The target is a histidine kinase from Paramecium, possibly a single domain of it: MQGKKVLVADDEPFAQNLLKMLYGALQVECVVVSNGKEALEAYQQSPNFVHVLMDIHMPVMDGYDVNAQINSQSAKQIRAHEKAKGLPRCKILGLSGDGDPKTKAACITAGMDDLLVKPLKKDQLSQFL

The starting binder is a 76-residue minibinder: DRRNLEEALDGLENMVDRLEAMDQEDPEYDDLLKEAKEGLESFEDVFLEEYGDDPELRRRFDSIYRRLSRLLRARQ

Structure prediction before any mutation:
């Protein structure tokens, strides 16, 4: 079987290429999808990932904070899938442009294990491999 | 690998090109500038360690770095 691989959900082409470069430097294959729904589908088909990385967008809406809705449904669904199938818990990491404590709390509540803050560094990612 | 690095470098060049052509009062300007800055910092983390001795890639990196630094200074 091939070496280590990760599942990445990010809809921005530059971010996808940058993440492929960073993980490539760590000799890790990226499977890249555009959103959390596609991430869930990929995980259900083949749950053999070292971790899942989900980009967290902070939508701006009429003065309300909606951080809890970013990819949270997909992380919850991955956890439910793991429980239903008796699979081990996969590490799920959020990725955000800032370290807003509300965003981190929402990620943890959704079943993610940690939130990483841009700019990403190779050494940060290696800690989760 | 080198291919992933070159594609990321292309993306950085594209963002700097866009910023240089863009009206600084454009509502998307500051967001794109932030994205370019964050991307360059992540790229540099891998590039200087693994490919810093490649003269062609280094010249492209140095050009992007210089151009983006100028844009950032102009915004302060």
């Amino acid at each position: 079987m091939q070496g280590k691989k990760v599942l990445v959900a990010d809809d921005e082409p530059f971010a996808q290429n940058l993440l492929k470069m960073l993980y490539g430097a760590l000799q890790v294959e990226c499977v890249v999808v555009s959103n959390g729904k596609e991430a869930l589908e990929a995980y259900q088909q083949s749950p053999n990932f070292v971790h899942v990385l989900m980009d967290i967008h902070m939508p701006v809406m009429d003065g309300y904070d909606v951080n809890a809705q970013i990819n949270s449904q997909s992380a919850k669904q991955i956890r439910a899938h793991e429980k239903a199938k008796g699979l081990p818990r996969c590490k799920i990491l959020g990725l955000s442009g800032d370290g807003d404590p509300k965003t981190k709390a929402a990620c943890i509540t959704a079943g993610m294990d940690d939130l990483l803050v841009k700019p990403l560094k190779k050494d940060q990612l290696s800690q989760f491999l | 690998d080198r291919r992933n690095l070159e594609e990321a470098l292309d993306g950085l060049e594209n963002m700097v090109d866009r910023l240089e052509a863009m009206d600084q009062e454009d509502p998307e300007y500051d967001d794109l500038l932030k994205e370019a800055k964050e991307g360059l910092e992540s790229f540099e983390d891998v590039f200087l360690e693994e490919y810093g001795d490649d003269p062609e890639l280094r010249r492209r990196f140095d050009s992007i770095y210089r151009r983006l630094s100028r844009l950032l200074r102009a915004r302060q």

The site combines a hydrophobic helical surface, formed by target F14, L18, M21, L22 and A25, with a lysine-rich stretch from K118 to K122. Binder helix 1 lies against the hydrophobic surface, while helix 2 reaches both regions. All structures and binding outcomes here come from computation, and none from measurement. Each variant is compared with the reference, meaning the best design so far.

## Variant 1: E38D

Binder E38, in helix 2, rests against target loop residues K118 and P119. Shortening it to aspartate is predicted to strengthen binding. D38 keeps both contacts, and binder D45 now also packs against target K122. The shorter side chain may hold the same charge in a better fit beside the loop. E38D is carried forward.

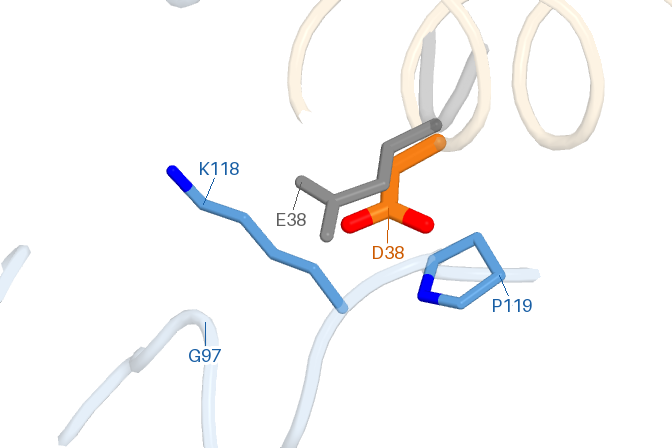
E38D is shown near target G97, K118 and P119, with the old side chain gray, the new one orange and target residues blue. The close-ups each come from a single predicted structure, whose polar contacts are dashed; only those that persist from model to model count as bonds in the text.

## Variant 2: F43Y and E50S

In binder helix 2, F43 lies against target M21, while E50 only grazes A25 and K122 in the reference. With both replaced, predicted binding is greatly reduced. The complex can no longer be modelled with confidence, so there are no new contacts to read. Burying a tyrosine hydroxyl or removing a charge near K122 could be costly, but the two cannot be separated.

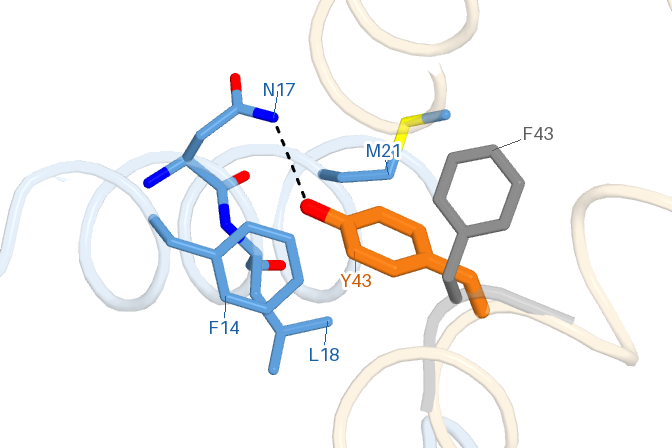
F43Y is shown with target F14, N17, L18 and M21.

## Variant 3: D45G

Binder D45 touches target K121 and K122 and hydrogen-bonds to the backbone of K122. Removing its side chain leaves predicted binding essentially unchanged. G45 makes no lasting contact, binder V46 loses target L22, and binder N4 gains M21. The aspartate's contacts appear dispensable here, or are offset elsewhere. The reference keeps D45.

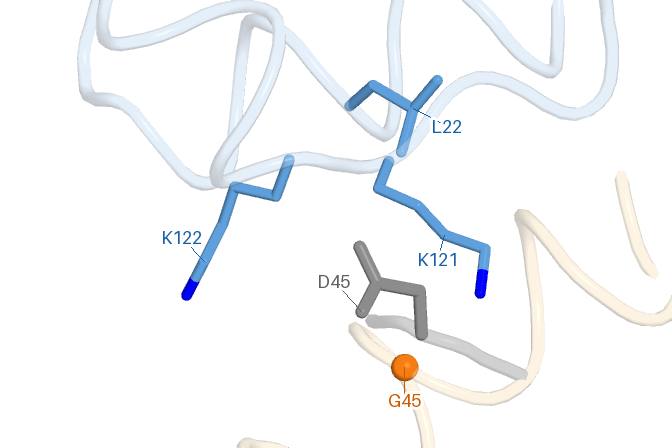
D45G is shown with target L22, K121 and K122.

## Variant 4: E41M

Binder E41 leans on target P119 from helix 2. With methionine here, the modelled interaction is about as strong as before. M41 touches the same proline, which suggests that this contact uses the side chain's carbon atoms and has little need of its charge. The replacement is not retained.

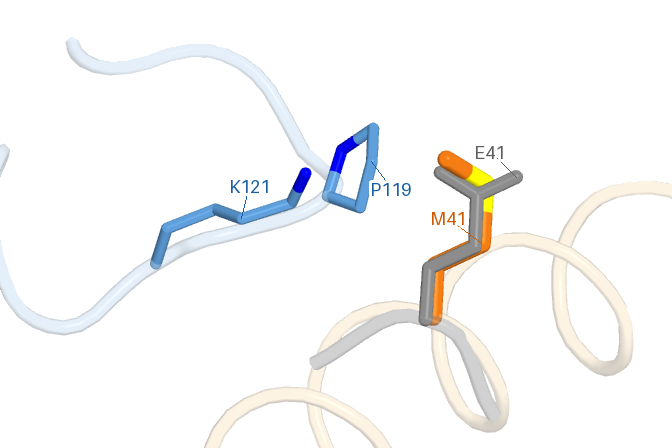
E41M is shown beside target P119 and K121.

## Variant 5: D53G

D53 sits in a binder loop and has no consistent contact with the target. The predicted effect of glycine is neutral. G53 is equally uninvolved, and any added loop flexibility seems to matter little to the interface. The reference stays as it is.

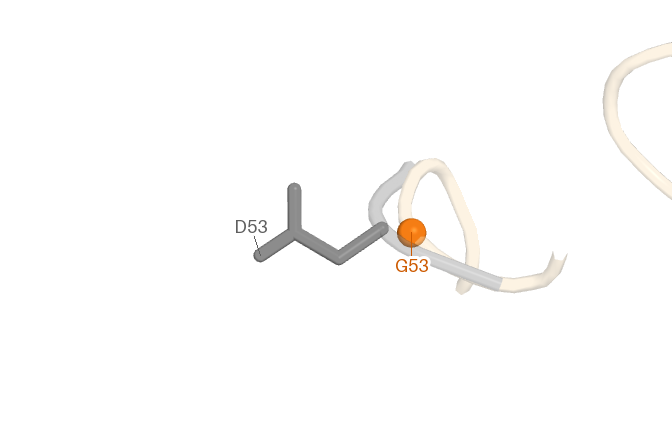
D53G is shown with no target residue near enough to draw.

## Variant 6: S42L and F43V

Binder S42 touches target L18 and hydrogen-bonds to the backbone of L120, while its neighbor F43 meets target M21. This variant is much less likely to bind, by the model. L42 and V43 still reach L18 and M21, but leucine has no hydroxyl to make the hydrogen bond. Binder K34, D38 and E41 also lose contacts with target G97, K118 and P119, respectively, despite gains elsewhere on F14, K20 and M21. Helix 2 may be displaced from the target loops, though either replacement could contribute.

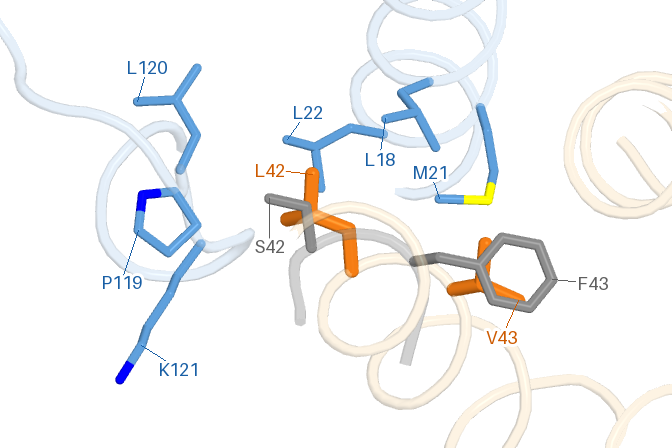
S42L and F43V are shown with target L18, M21, L22 and P119 to K121.

## Variant 7: D45P and E49G

Binder D45 contacts target K121 and K122, and E49, a helical turn later, forms a salt bridge with K122. When both are replaced, the modelled interaction gets weaker. Neither new residue holds a target contact, and binder V46 loses target L22 and A25. Since D45G is tolerated, the likelier causes are the lost salt bridge or a disturbed helix, as proline and glycine both tend to destabilize helices.

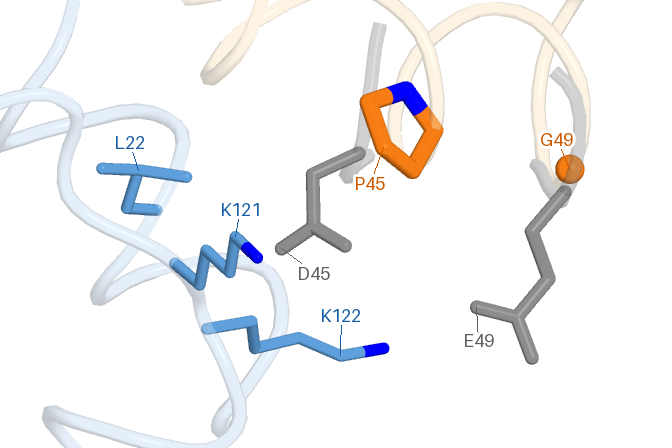
D45P and E49G are shown with target L22, K121 and K122.

## Variant 8: S42F and F43V

Phenylalanine replaces the binder serine that meets target L18 and the L120 backbone, and valine replaces the ring lying on target M21. The predicted effect is strongly negative. No reliable bound arrangement emerges. Crowding at position 42 is plausible, but this variant shares F43V with variant 6, so neither isolates the serine's role.

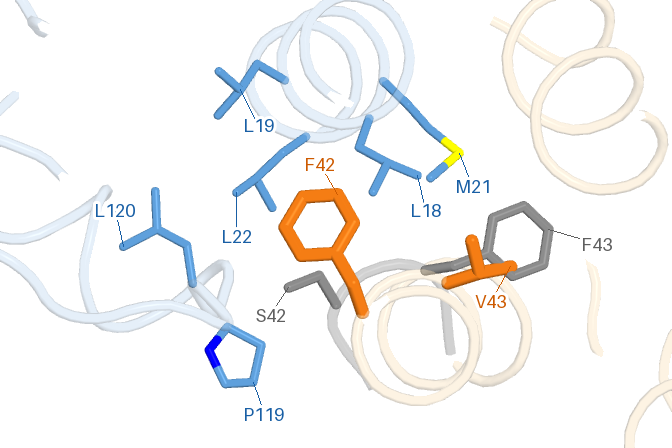
S42F and F43V are shown with target residues including L18, M21, P119 and L120.

## Variant 9: N4L and L5F

Near the beginning of binder helix 1, N4 touches target K20 and L5 touches M21. Predicted binding is improved by this pair of replacements. L4 spans target N17, K20 and M21, F5 stays on M21, and binder A8 now reaches M21 too. In helix 2, the E41 backbone gains a hydrogen bond to target K121, and D45 trades its earlier contacts for a salt bridge with that lysine. Fuller nonpolar coverage around M21 probably helps, though the credit belongs to the pair. Both join E38D in the reference.

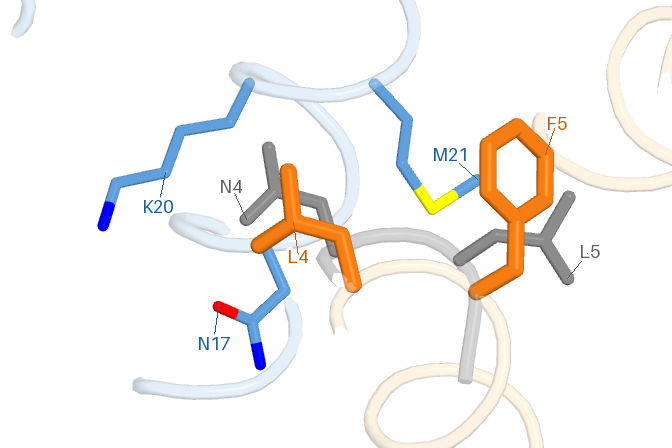
N4L and L5F are shown with target N17, K20 and M21.

## Variant 10: F43I

Binder F43, still against target M21, is now replaced on its own. Isoleucine makes little difference to predicted binding. I43 keeps the M21 contact, which binder V46 gains and A8 loses. Binder D45 gives up its salt bridge and, along with E49, lies near the like-charged target D123. An aromatic ring is apparently unnecessary at position 43, although the reference keeps F43.

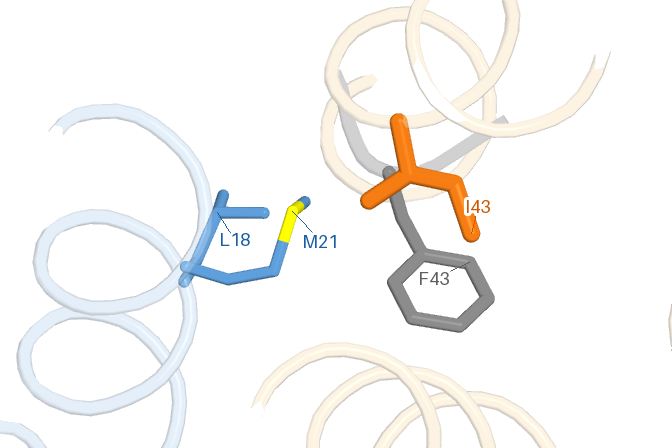
F43I is shown beside target L18 and M21.

## Variant 11: G39L and E41Y

Binder G39 just brushes target F14 and L18, while E41 rests on P119 and bonds through its backbone to K121. Together these replacements are predicted to weaken binding severely. Y41 preserves the glutamate's contacts, whereas L39 presses on F14 and binder M15 loses its contact with that ring. Leucine may intrude where glycine leaves room for the target, but a cost from tyrosine cannot be excluded.

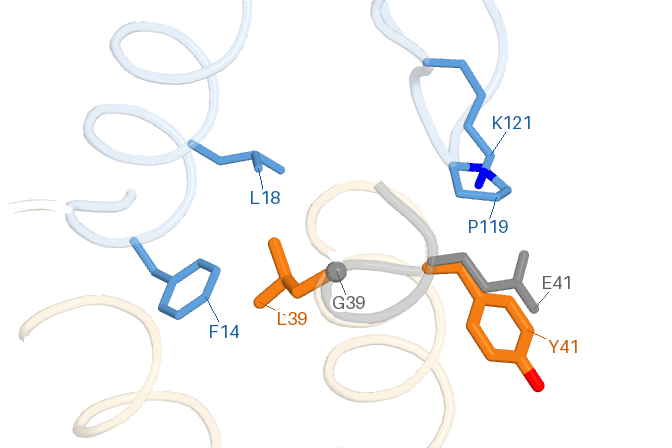
G39L and E41Y are shown with target F14, L18, P119 and K121.

## Variant 12: E41M

This replacement returns in a reference where binder E41 both touches target P119 and makes a backbone hydrogen bond to K121. Predicted binding again stays about level. M41 retains both interactions, as is reasonable for a nonpolar contact and a bond that does not use the side chain. E41 remains in the reference.

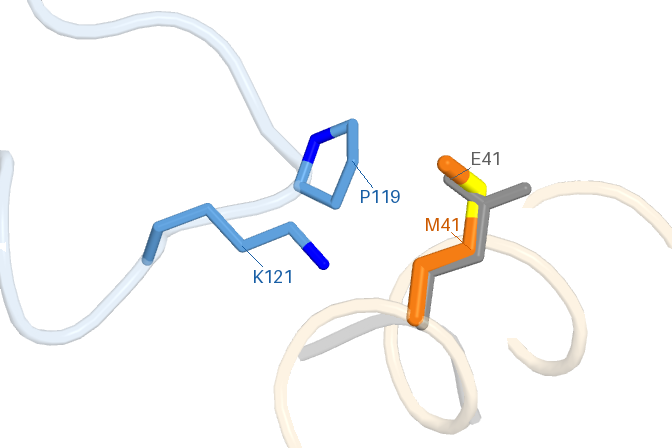
E41M is shown with target P119 and K121.

## Variant 13: V46D

Binder V46 packs against target K122, close to the hydrophobic helical surface. With aspartate in its place, the modelled interaction gets far weaker. D46 does form a salt bridge with K122, while binder A8 loses target M21. The likely problem is the cost of stripping water from a charge near target M21, L22 and A25, which a salt bridge need not repay.

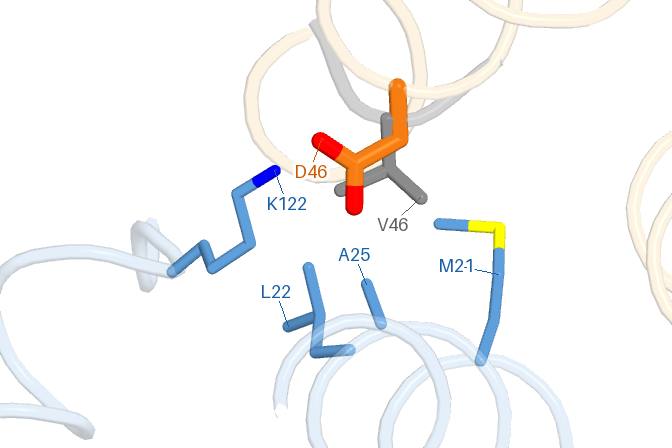
V46D is shown with target M21, L22, A25 and K122.

## Variant 14: A8I

Binder A8, in helix 1, reaches only target M21 with its methyl group. Isoleucine makes the design much more likely to bind, by the model. I8 contacts target F14, N17, L18 and M21, and binder V46 regains M21. The larger nonpolar side chain seems to fill space that alanine leaves empty against the target helix. Because it is the only replacement, the gain can be assigned to A8I, which enters the reference.

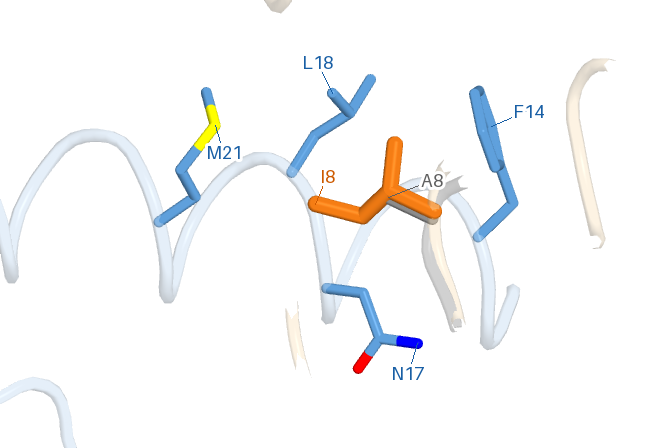
A8I is shown with target F14, N17, L18 and M21.

## Variant 15: F5Y and S42Y

Binder F5 lies on target M21, and S42 still meets L18 and hydrogen-bonds to the L120 backbone. Tyrosine at both positions sharply reduces predicted binding. Y5 stays on M21, while Y42 spreads across target L18, L22 and K118 to L120 without the hydrogen bond. Binder K34, D38 and F43 lose target G97, K118 and L18, respectively. As in variant 6, bulk at position 42 may pry helix 2 from the loops, although F5Y could add to the loss.

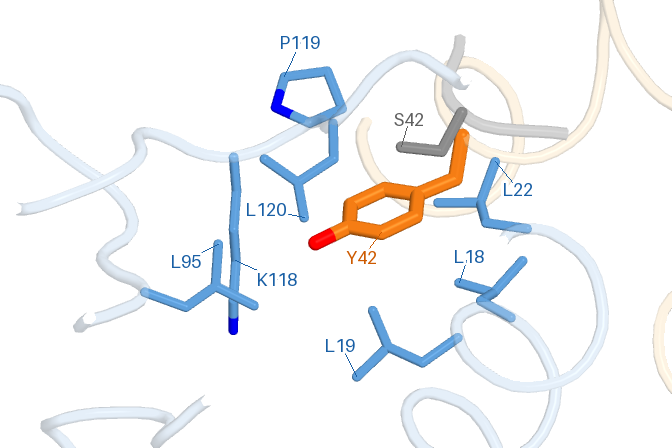
S42Y is shown with target residues including L18, L22, K118, P119 and L120.

## Variant 16: F43W

In the current reference, binder F43 touches both target L18 and M21. The predicted effect of tryptophan is negative. W43 keeps both partners, but binder D45 loses its salt bridge to target K121. The contacts do not fully explain this, since F43I loses that bridge with little consequence. The larger ring may simply fit less well, and F43 stays.

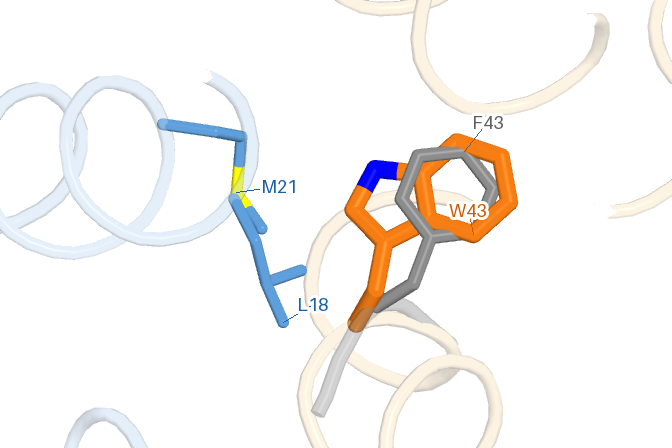
F43W is shown beside target L18 and M21.

## The resulting design

The best design is variant 14, which carries N4L, L5F, A8I and E38D: DRRLFEEILDGLENMVDRLEAMDQEDPEYDDLLKEAKDGLESFEDVFLEEYGDDPELRRRFDSIYRRLSRLLRARQ

Its interface is modelled with confidence, and its predicted binding is much improved over the start.

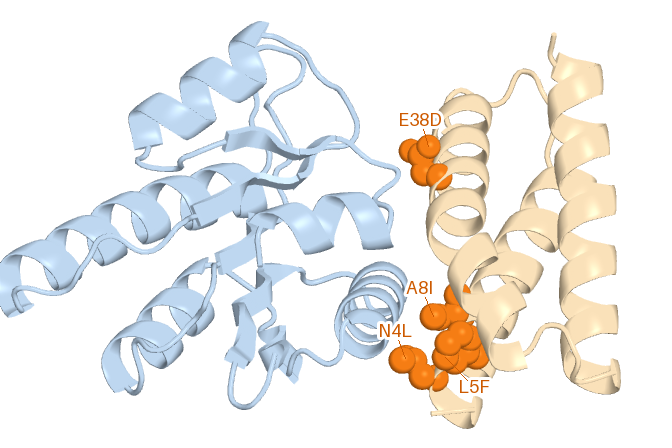
The whole complex is shown with the target pale blue, the binder pale orange and the side chains that differ from the start as orange spheres.

The predictions favor a binder that covers target F14, L18 and M21 with well-fitting nonpolar side chains. Isoleucine at binder position 8 has the clearest support, followed by the L4 and F5 pair, while L12 and M15 also contact target F14. In helix 2, position 43 accepts phenylalanine or isoleucine, and position 46 does far better with valine than with aspartate.

Along the target's K118 to K122 stretch, the predictions favor a short acid at binder position 38. They also point to a small, hydrogen-bonding serine at 42, glycine at 39 and an acid at 49 facing K122, although these positions are only ever changed alongside others. Binder positions 41, 45 and 53 tolerate the single replacements tried.

The changes to avoid, by the model, are a negative charge at 46, tryptophan at 43 and the pairing of F43Y with E50S. Bulky side chains at 39 or 42 and helix-breaking residues at 45 and 49 together are also likely to weaken the modelled interaction.